# Fitting a minibinder to an M17 aminopeptidase domain

How do you cover exposed greasy side chains while satisfying the polar groups between them? That is the problem at this site on a bacterial Peptidase M17 leucyl aminopeptidase N-terminal domain-containing protein, where isoleucine, proline, tryptophan and methionine share a surface with aspartate, asparagine and serine.

Target: MHHLVFSSKAFDKIPVDCAVVTAFSNHIPLTGNAALLDWRLNGRISRLIMDGRFKGGFQEAMLLPSEGRVKPPLIMVFGLGSSGQFNESLIGTFSSILLEKLANQKAKSFLISFTDIFEDRFEWRNAVRLLVSKLHDFPIIEDVHFCETTECIYDVKKRHMDFGMTMDVTFEL

Starting 64-residue minibinder: MDEELESFAEKLSEIFKKIKSREAFEKYLELQVEYFFERYGDKYSPEDKDKLKARLRREWEERR

Predicted complex (target, then binder):
């Protein structure tokens, strides 16, 4: 049984095992929730990138303890490669690898924002559907939080998105 | 200001909307500006860096 939560609460205050943010290898500064967590961590993510410890290559992942600076105790920074190379055809691969890495960390819950990653590049709800379709392969992951704007969450409710019979869905506004 | 510097400034401005503490703002501003100019500094003068910092400080103060 998987539980999906669509939340408009502050990204850094949602109680999950791991917060997931992304970085393109060719973008500075970090933006969106990656930037939020970065400044909460006193620029730790930016410093690791500057030092060459994380390059943002596709599938590259870095795990950081939050040390109590944000609610999730772990932060995963997932590389998306060059922004010019990242497209809708890679969402399935991204989702599979992300879920595998989270399962390997024994994360029972995680948090992500697709509108934060994709902006207006493509339909974020298709990305949600693709990720959710893969959850049955990762039973250790019990809760998935999608942190999005109130408008985006209302849009999910209005469109009656179907995630299958094994999914409970909660909306937190 | 060229397109790259303007894009960087706009992205930072969005982040700074969430920062209330002057101490946190100044630390993050200095880090990010130093990072950008280390990576792209050959294109820009020291005056470009100072002008960028002054602009971002002014915008942050006006938002208070």
């Amino acid at each position: 049984m998987h539980h999906l939560v669509f939340s408009s609460k502050a990204f850094d205050k949602i109680p999950v095992d791991c917060a997931v943010v992304t970085a393109f290898s060719n973008h500075i500064p970090l933006t969106g929730n990656a930037a939020l967590l970065d400044w909460r961590l006193n620029g730790r993510i930016s410093r690791l990138i500057m030092d060459g410890r994380f390059k943002g290559g596709f599938q590259e992942a870095m795990l950081l303890p939050s040390e109590g600076r944000v609610k999730p105790p772990l932060i995963m920074v997932f590389g998306l490669g060059s922004s010019g190379q990242f497209n809708e055809s890679l969402i399935g691969t991204f989702s599979s690898i992300l879920l595998e890495k989270l399962a390997n960390q024994k994360a029972k819950s995680f948090l992500i924002s697709f509108t934060d990653i994709f902006e207006d590049r493509f339909e974020w709800r298709n990305a949600v559907r693709l990720l959710v379709s893969k959850l049955h392969d990762f039973p250790i992951i019990e809760d998935v939080h999608f942190c999005e704007t109130t408008e985006c969450i209302y849009d999910v409710k209005k469109r009656h998105m179907d995630f299958g019979m094994t999914m409970d869905v909660t909306f937190e506004l | 200001m060229d397109e790259e510097l303007e894009s960087f400034a706009e992205k930072l401005s969005e982040i700074f909307k969430k920062i209330k503490s002057r101490e946190a703002f100044e630390k993050y501003l200095e880090l990010q500006v130093e990072y950008f100019f280390e990576r792209y500094g050959d294109k820009y003068s020291p005056e470009d860096k100072d002008k960028l910092k002054a602009r971002l400080r002014r915008e942050w103060e006006e938002r208070r």

All structures and effects here come from computation, and none was measured in an experiment. Each step mutates the running best, and its mutations carry forward only where stated. Target residues are always labelled as such; all others are the binder's.

1. Ile15, in the first helix, rests on target Ala35, while Lys27, in the second, has no steady partner. True or false: Ile15 to Val with Lys27 to Arg costs binding. Prediction: false, it gains. Val15 keeps its contact, and Arg27 hydrogen-bonds to target Asn42. That bond may help, though neither mutation is tested alone. Both carry forward.

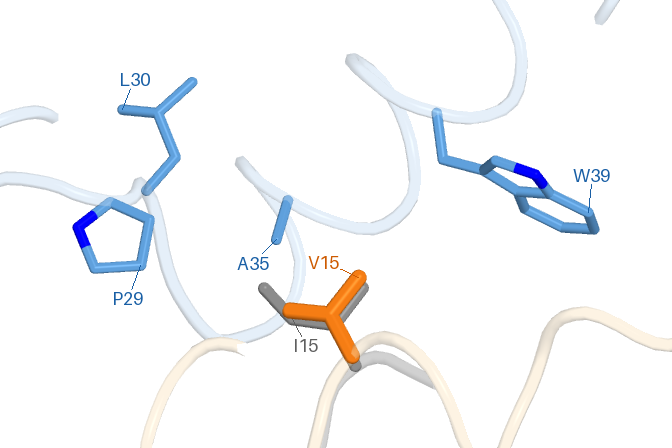
Ile15 to Val, old side chain in gray and new in orange, with target Pro29, Leu30, Ala35 and Trp39 in blue. Here and below, any dashes link polar atoms that lie close in one sampled model; the description keeps to bonds found in a majority of the models.

2. Lys11 touches target Pro29 and Thr31, Leu31 meets target Gly43, Arg47 and Met50, and Tyr40 lies against target Ile28. Are Lys11 to Glu, Leu31 to Tyr and Tyr40 to Lys tolerated together? Prediction: no, affinity falls sharply. No reliable bound structure emerges. Tyrosine may crowd the target helix, but any of the three could be responsible.

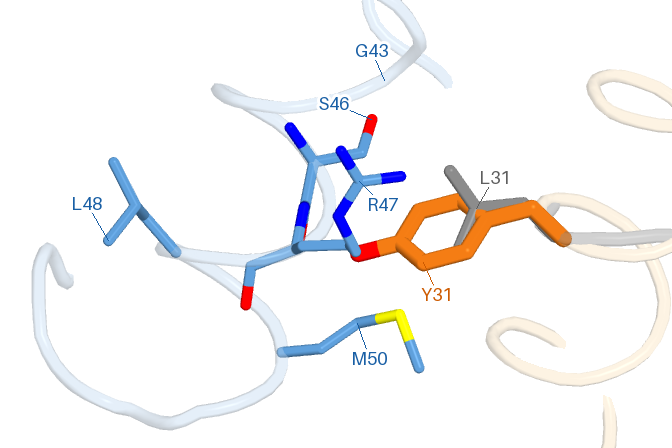
Leu31 to Tyr, overlaid on the earlier pose, with target Gly43, Ser46, Arg47 and Met50.

3. Arg27 bonds to target Asn42, and Tyr40 touches target Ile28. Tyr28 hydrogen-bonds to target Asp38 and also packs against target Trp39 and Gly43. Up, down or flat: where do Arg27 to Glu, Tyr28 to Met and Tyr40 to Phe send binding? Prediction: far down. The binder cannot be placed confidently, plausibly because two hydrogen-bond donors facing the target disappear together.

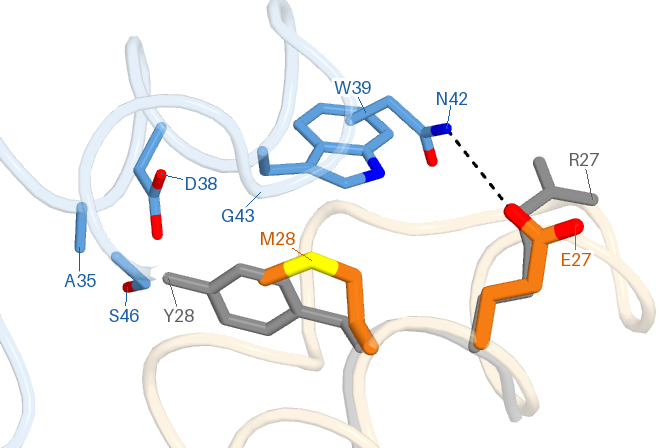
Tyr28 to Met and Arg27 to Glu, with target Asp38, Trp39 and Asn42.

4. Tyr35 sits among target Ile28, Ile49 and Met50. In short, what should Tyr35 to Leu do? Prediction: diminish binding. Leucine keeps those partners, while Leu31 trades target Met50 for target Ser46 and Arg39 loses a hydrogen bond to the backbone of target Ser25. These shifts do not settle the cause.

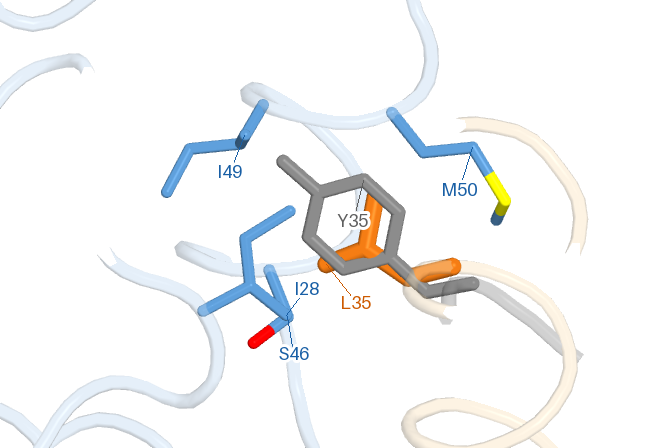
Tyr35 to Leu, with target Ile28, Ser46, Ile49 and Met50.

5. Glu38 grazes target Met50, and Asp42 has no lasting contact. Might Glu38 to Lys with Asp42 to Lys bind more poorly? Prediction: no, it should bind better. Lys38 settles against target Met50 and Lys42 stays free, although Leu31 leaves that methionine and Arg39 loses its backbone bond. The new packing or the more positive charge could be helping. Both mutations are kept.

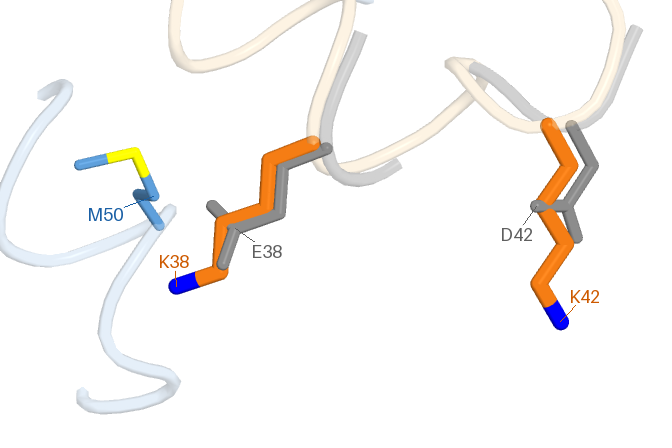
Glu38 to Lys and Asp42 to Lys, with target Met50.

6. Leu29 has no steady partner, whereas Gln32 hydrogen-bonds to target Ser46. True or false: Leu29 to Met with Gln32 to Asn weakens binding. Prediction: true, and severely. The complex is too uncertain to read contacts from, but the shorter amide may fall short of the serine.

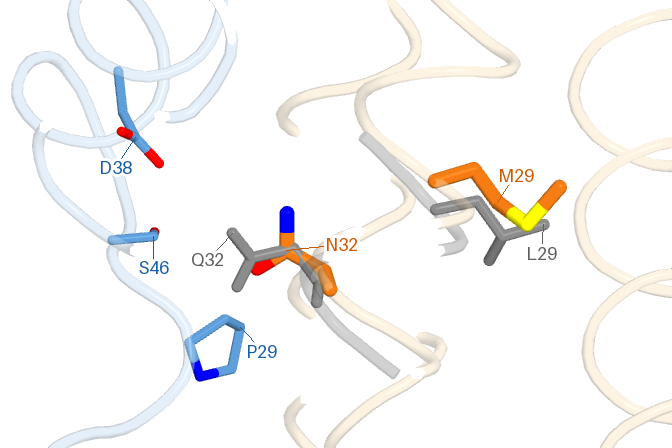
Gln32 to Asn and Leu29 to Met, with target Pro29, Asp38 and Ser46.

7. Tyr35 contacts target Ile28, Ile49 and Met50, and Arg39 also leans on target Ile28. Does affinity survive Tyr35 to Phe with Arg39 to His? Prediction: no, much of it is lost. Both replacements keep those contacts and Phe35 adds target Ser46, but Tyr40 leaves target Ile28. Such modest changes do not readily explain so large a drop.

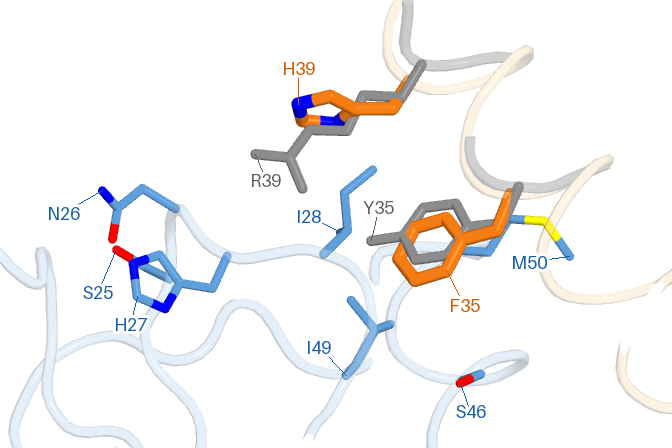
Tyr35 to Phe and Arg39 to His, with target Ile28, Ser46, Ile49 and Met50.

8. Phe8 covers target Ile28 and Pro29, and Lys38 lies on target Met50. Does binding go up, down or stay flat with Phe8 to Gln and Lys38 to Leu? Prediction: steeply down. There is no dependable pose. A polar amide probably covers the greasy loop poorly, though the second mutation may contribute.

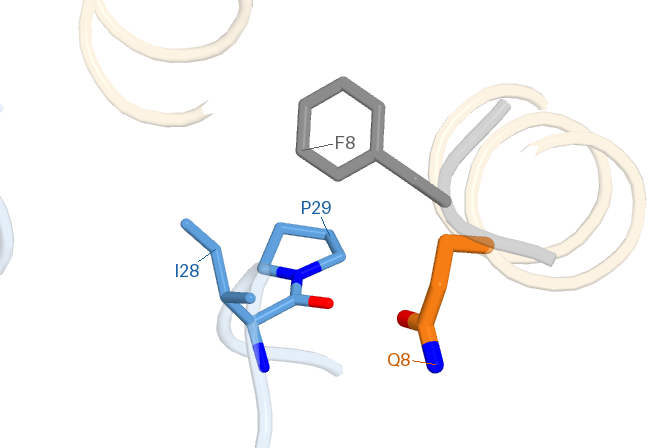
Phe8 to Gln, overlaid on the earlier pose, with target Ile28 and Pro29.

9. Gln32 supplies a hydrogen bond to target Ser46. What is the expected effect of Gln32 to Asn alone? Prediction: greatly diminished binding. Asn32 merely brushes target Pro29 and Ser46. Leu31 gains contact with that serine, and Lys38 leaves target Met50. Asparagine offers the same amide on a chain one carbon shorter, so reach seems to matter. This mutation could account for step 6 by itself.

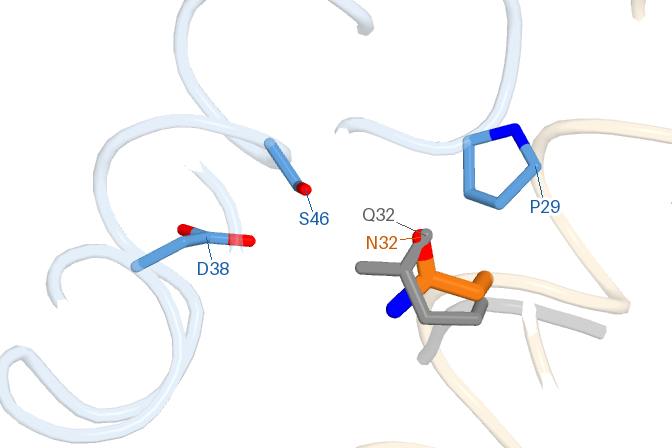
Gln32 to Asn, with target Pro29, Asp38 and Ser46.

10. Arg27 bonds to target Asn42, and Tyr35 covers target Ile28, Ile49 and Met50. Might Arg27 to Thr with Tyr35 to Asp bind less well? Prediction: yes, far less. No convincing complex forms. Burying a carboxylate among hydrocarbons is probably costly, and threonine lacks arginine's reach.

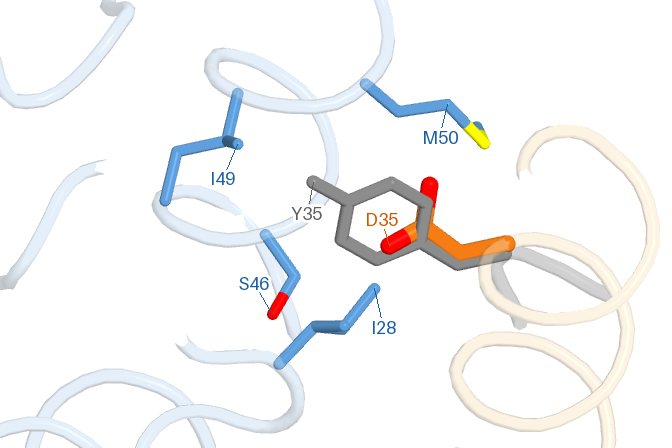
Tyr35 to Asp, with target Ile28, Ser46, Ile49 and Met50.

11. Ser7 and Glu10 make no steady contact, while Tyr35 occupies the same hydrophobic patch. True or false: Ser7 to Asn, Glu10 to Arg and Tyr35 to Leu together cost binding. Prediction: false, binding improves. Asn7 and Arg10 remain free, and Leu35 touches target Ile28 and Met50. Lys38 gains a hydrogen bond to that methionine's backbone, and Leu31 reaches target Ser46. Given step 4, leucine's value may depend on its neighbours, or the other two mutations may outweigh its cost. All three join the running best.

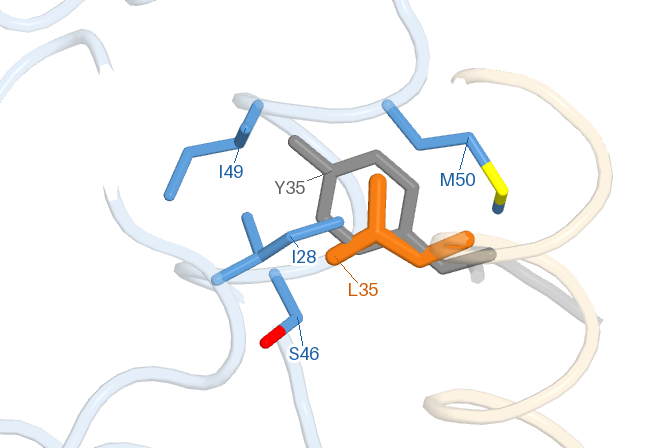
Tyr35 to Leu, beside target Ile28, Ser46, Ile49 and Met50.

12. Ala24 skims target Trp39, Tyr28 bonds to target Asp38, and Glu34 rests on target Met50. Are Ala24 to Gln, Tyr28 to Glu and Glu34 to Lys tolerated? Prediction: no, affinity drops heavily. Gln24 and Lys34 keep similar contacts and Val15 gains target Thr31, but Arg27 loses its hydrogen bond. Glu28 puts negative charge beside target Asp38, making repulsion a likely contributor.

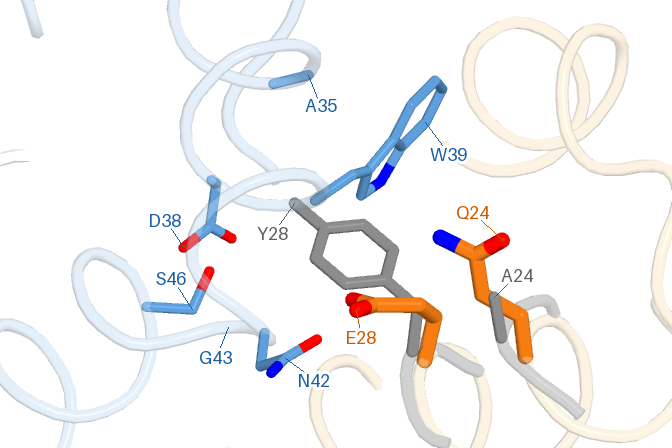
Tyr28 to Glu and Ala24 to Gln, with target Asp38, Trp39 and Asn42.

13. Tyr28 spans target Asp38, Trp39 and Gly43. Up, down or flat for Tyr28 to Gln? Prediction: binding goes down. Of those partners, Gln28 retains only the tryptophan. Gln32 picks up a hydrogen bond to target Asp38, apparently too little to replace the tyrosine's ring and hydroxyl.

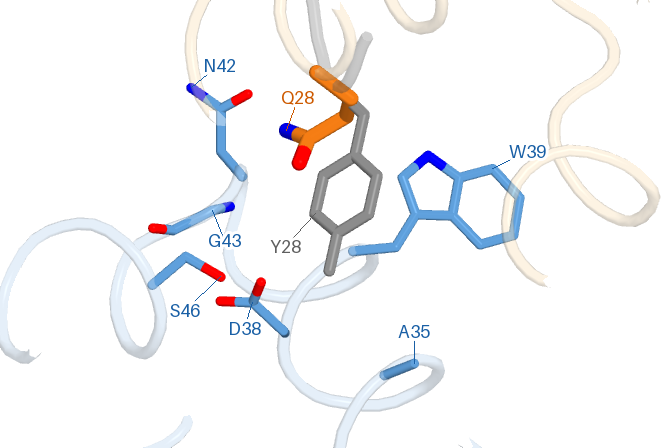
Tyr28 to Gln, with target Asp38, Trp39 and Gly43.

14. Arg27 bonds to target Asn42, and Arg39 lies along target Ile28. What should we expect from Arg27 to Val with Arg39 to Lys? Prediction: weaker binding. Lys39 keeps its packing and bonds to the backbone of target Ser25, while Val27 only grazes target Arg47. Losing the bond to target Asn42 may outweigh the gain, though the effects are not separated.

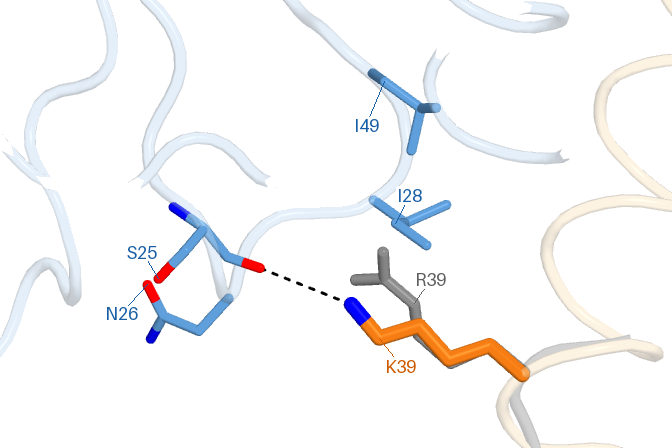
Arg39 to Lys, with target Ser25, Asn26, Ile28 and Ile49.

15. Lys18 just reaches target Trp39. Might Lys18 to Leu bind more poorly? Prediction: yes, poorer binding is expected. Leu18 packs against target Leu36 and Trp39, Leu35 adds target Ile49, and Tyr40 bonds to the backbone of target Asn26. Lys38 loses its packing on target Met50, but the contacts offer no clear explanation.

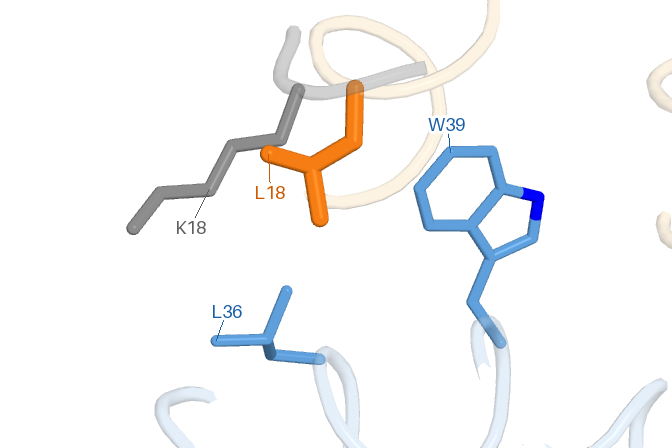
Lys18 to Leu, with target Leu36 and Trp39.

16. Leu12 touches target Pro29, and Leu31 lies across target Gly43, Ser46 and Arg47. True or false: Leu12 to Phe with Leu31 to Asn sacrifices binding. Prediction: true, by a wide margin. The binder's placement becomes uncertain. Extra bulk at the loop, lost nonpolar packing on the helix, or both could be responsible.

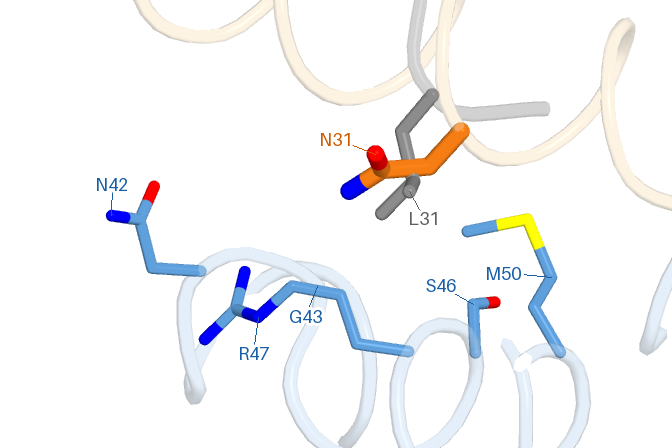
Leu31 to Asn, with target Gly43, Ser46 and Arg47.

17. Ala24 makes only glancing contact with target Trp39. Is Ala24 to Ile tolerated without loss of affinity? Prediction: yes, and affinity even improves. Ile24 now packs against the indole ring, suggesting that the larger hydrophobic side chain fills space alanine leaves open. The mutation is kept.

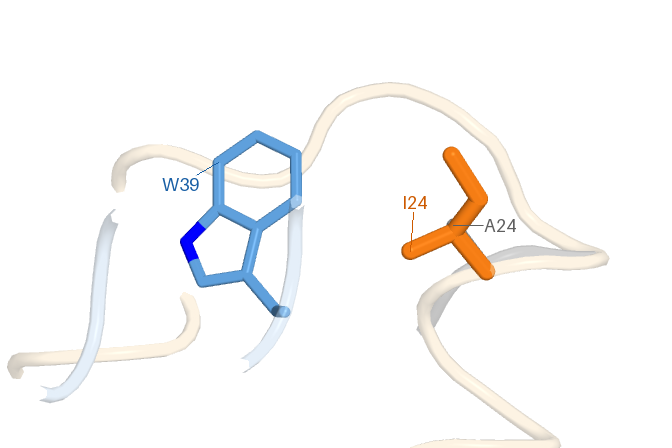
Ala24 to Ile, with target Trp39.

18. Tyr28 still bonds to target Asp38 and contacts target Trp39 and Gly43. Up, down or flat for Tyr28 to Glu alone? Prediction: binding goes far down. Glu28 keeps the tryptophan contact and Lys18 gains one, but two carboxylates now sit close together. Since similarly sized, neutral glutamine costs less in step 13, repulsion probably adds to the loss of tyrosine.

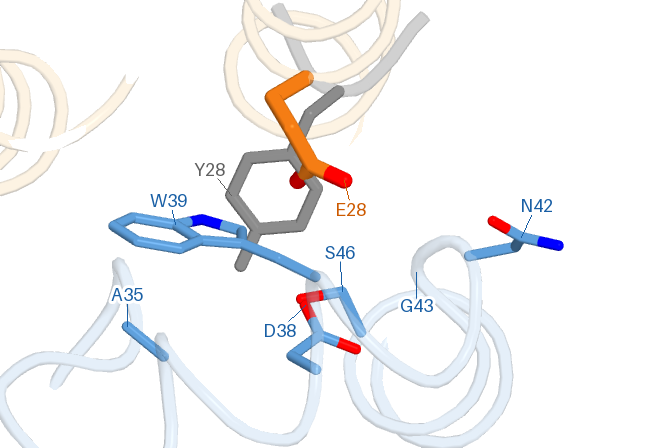
Tyr28 to Glu, with target Asp38, Trp39 and Gly43.

The overall best is the design from step 17, which has a confidently modelled interface and is predicted to bind far better than the start. It carries Ser7 to Asn, Glu10 to Arg, Ile15 to Val, Ala24 to Ile, Lys27 to Arg, Tyr35 to Leu, Glu38 to Lys and Asp42 to Lys.

Final design: MDEELENFARKLSEVFKKIKSREIFERYLELQVELFFKRYGKKYSPEDKDKLKARLRREWEERR

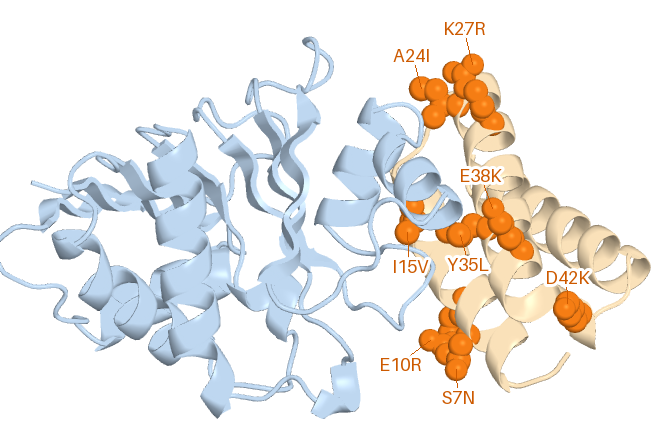
The final complex, with the target pale blue, the binder pale orange and side chains changed from the start as orange spheres.

So what does this target want? At the centre, the predictions favor polar side chains with enough reach: Tyr28 for target Asp38 and Gln32 for target Ser46. Beside them, they favor a substantial hydrophobe, Ile24, on target Trp39. Single mutations support all three choices.

The rest draws mainly on grouped mutations and modelled contacts. Phe8, Leu12, Phe36, Arg39 and Tyr40 cover the loop at target Ile28 and Pro29, Leu31 fits against the target helix, and Arg27 donates a hydrogen bond to target Asn42. Around target Met50, the favored combination is a hydrophobic residue at binder position 35 alongside the long side chain of Lys38.

The predictions argue against acid at binder position 28 and probably 35, and against shortening Gln32. They also discourage adding hydrophobic contact indiscriminately: Ile24 and Leu18 both reach target Trp39, yet only Ile24 improves predicted binding.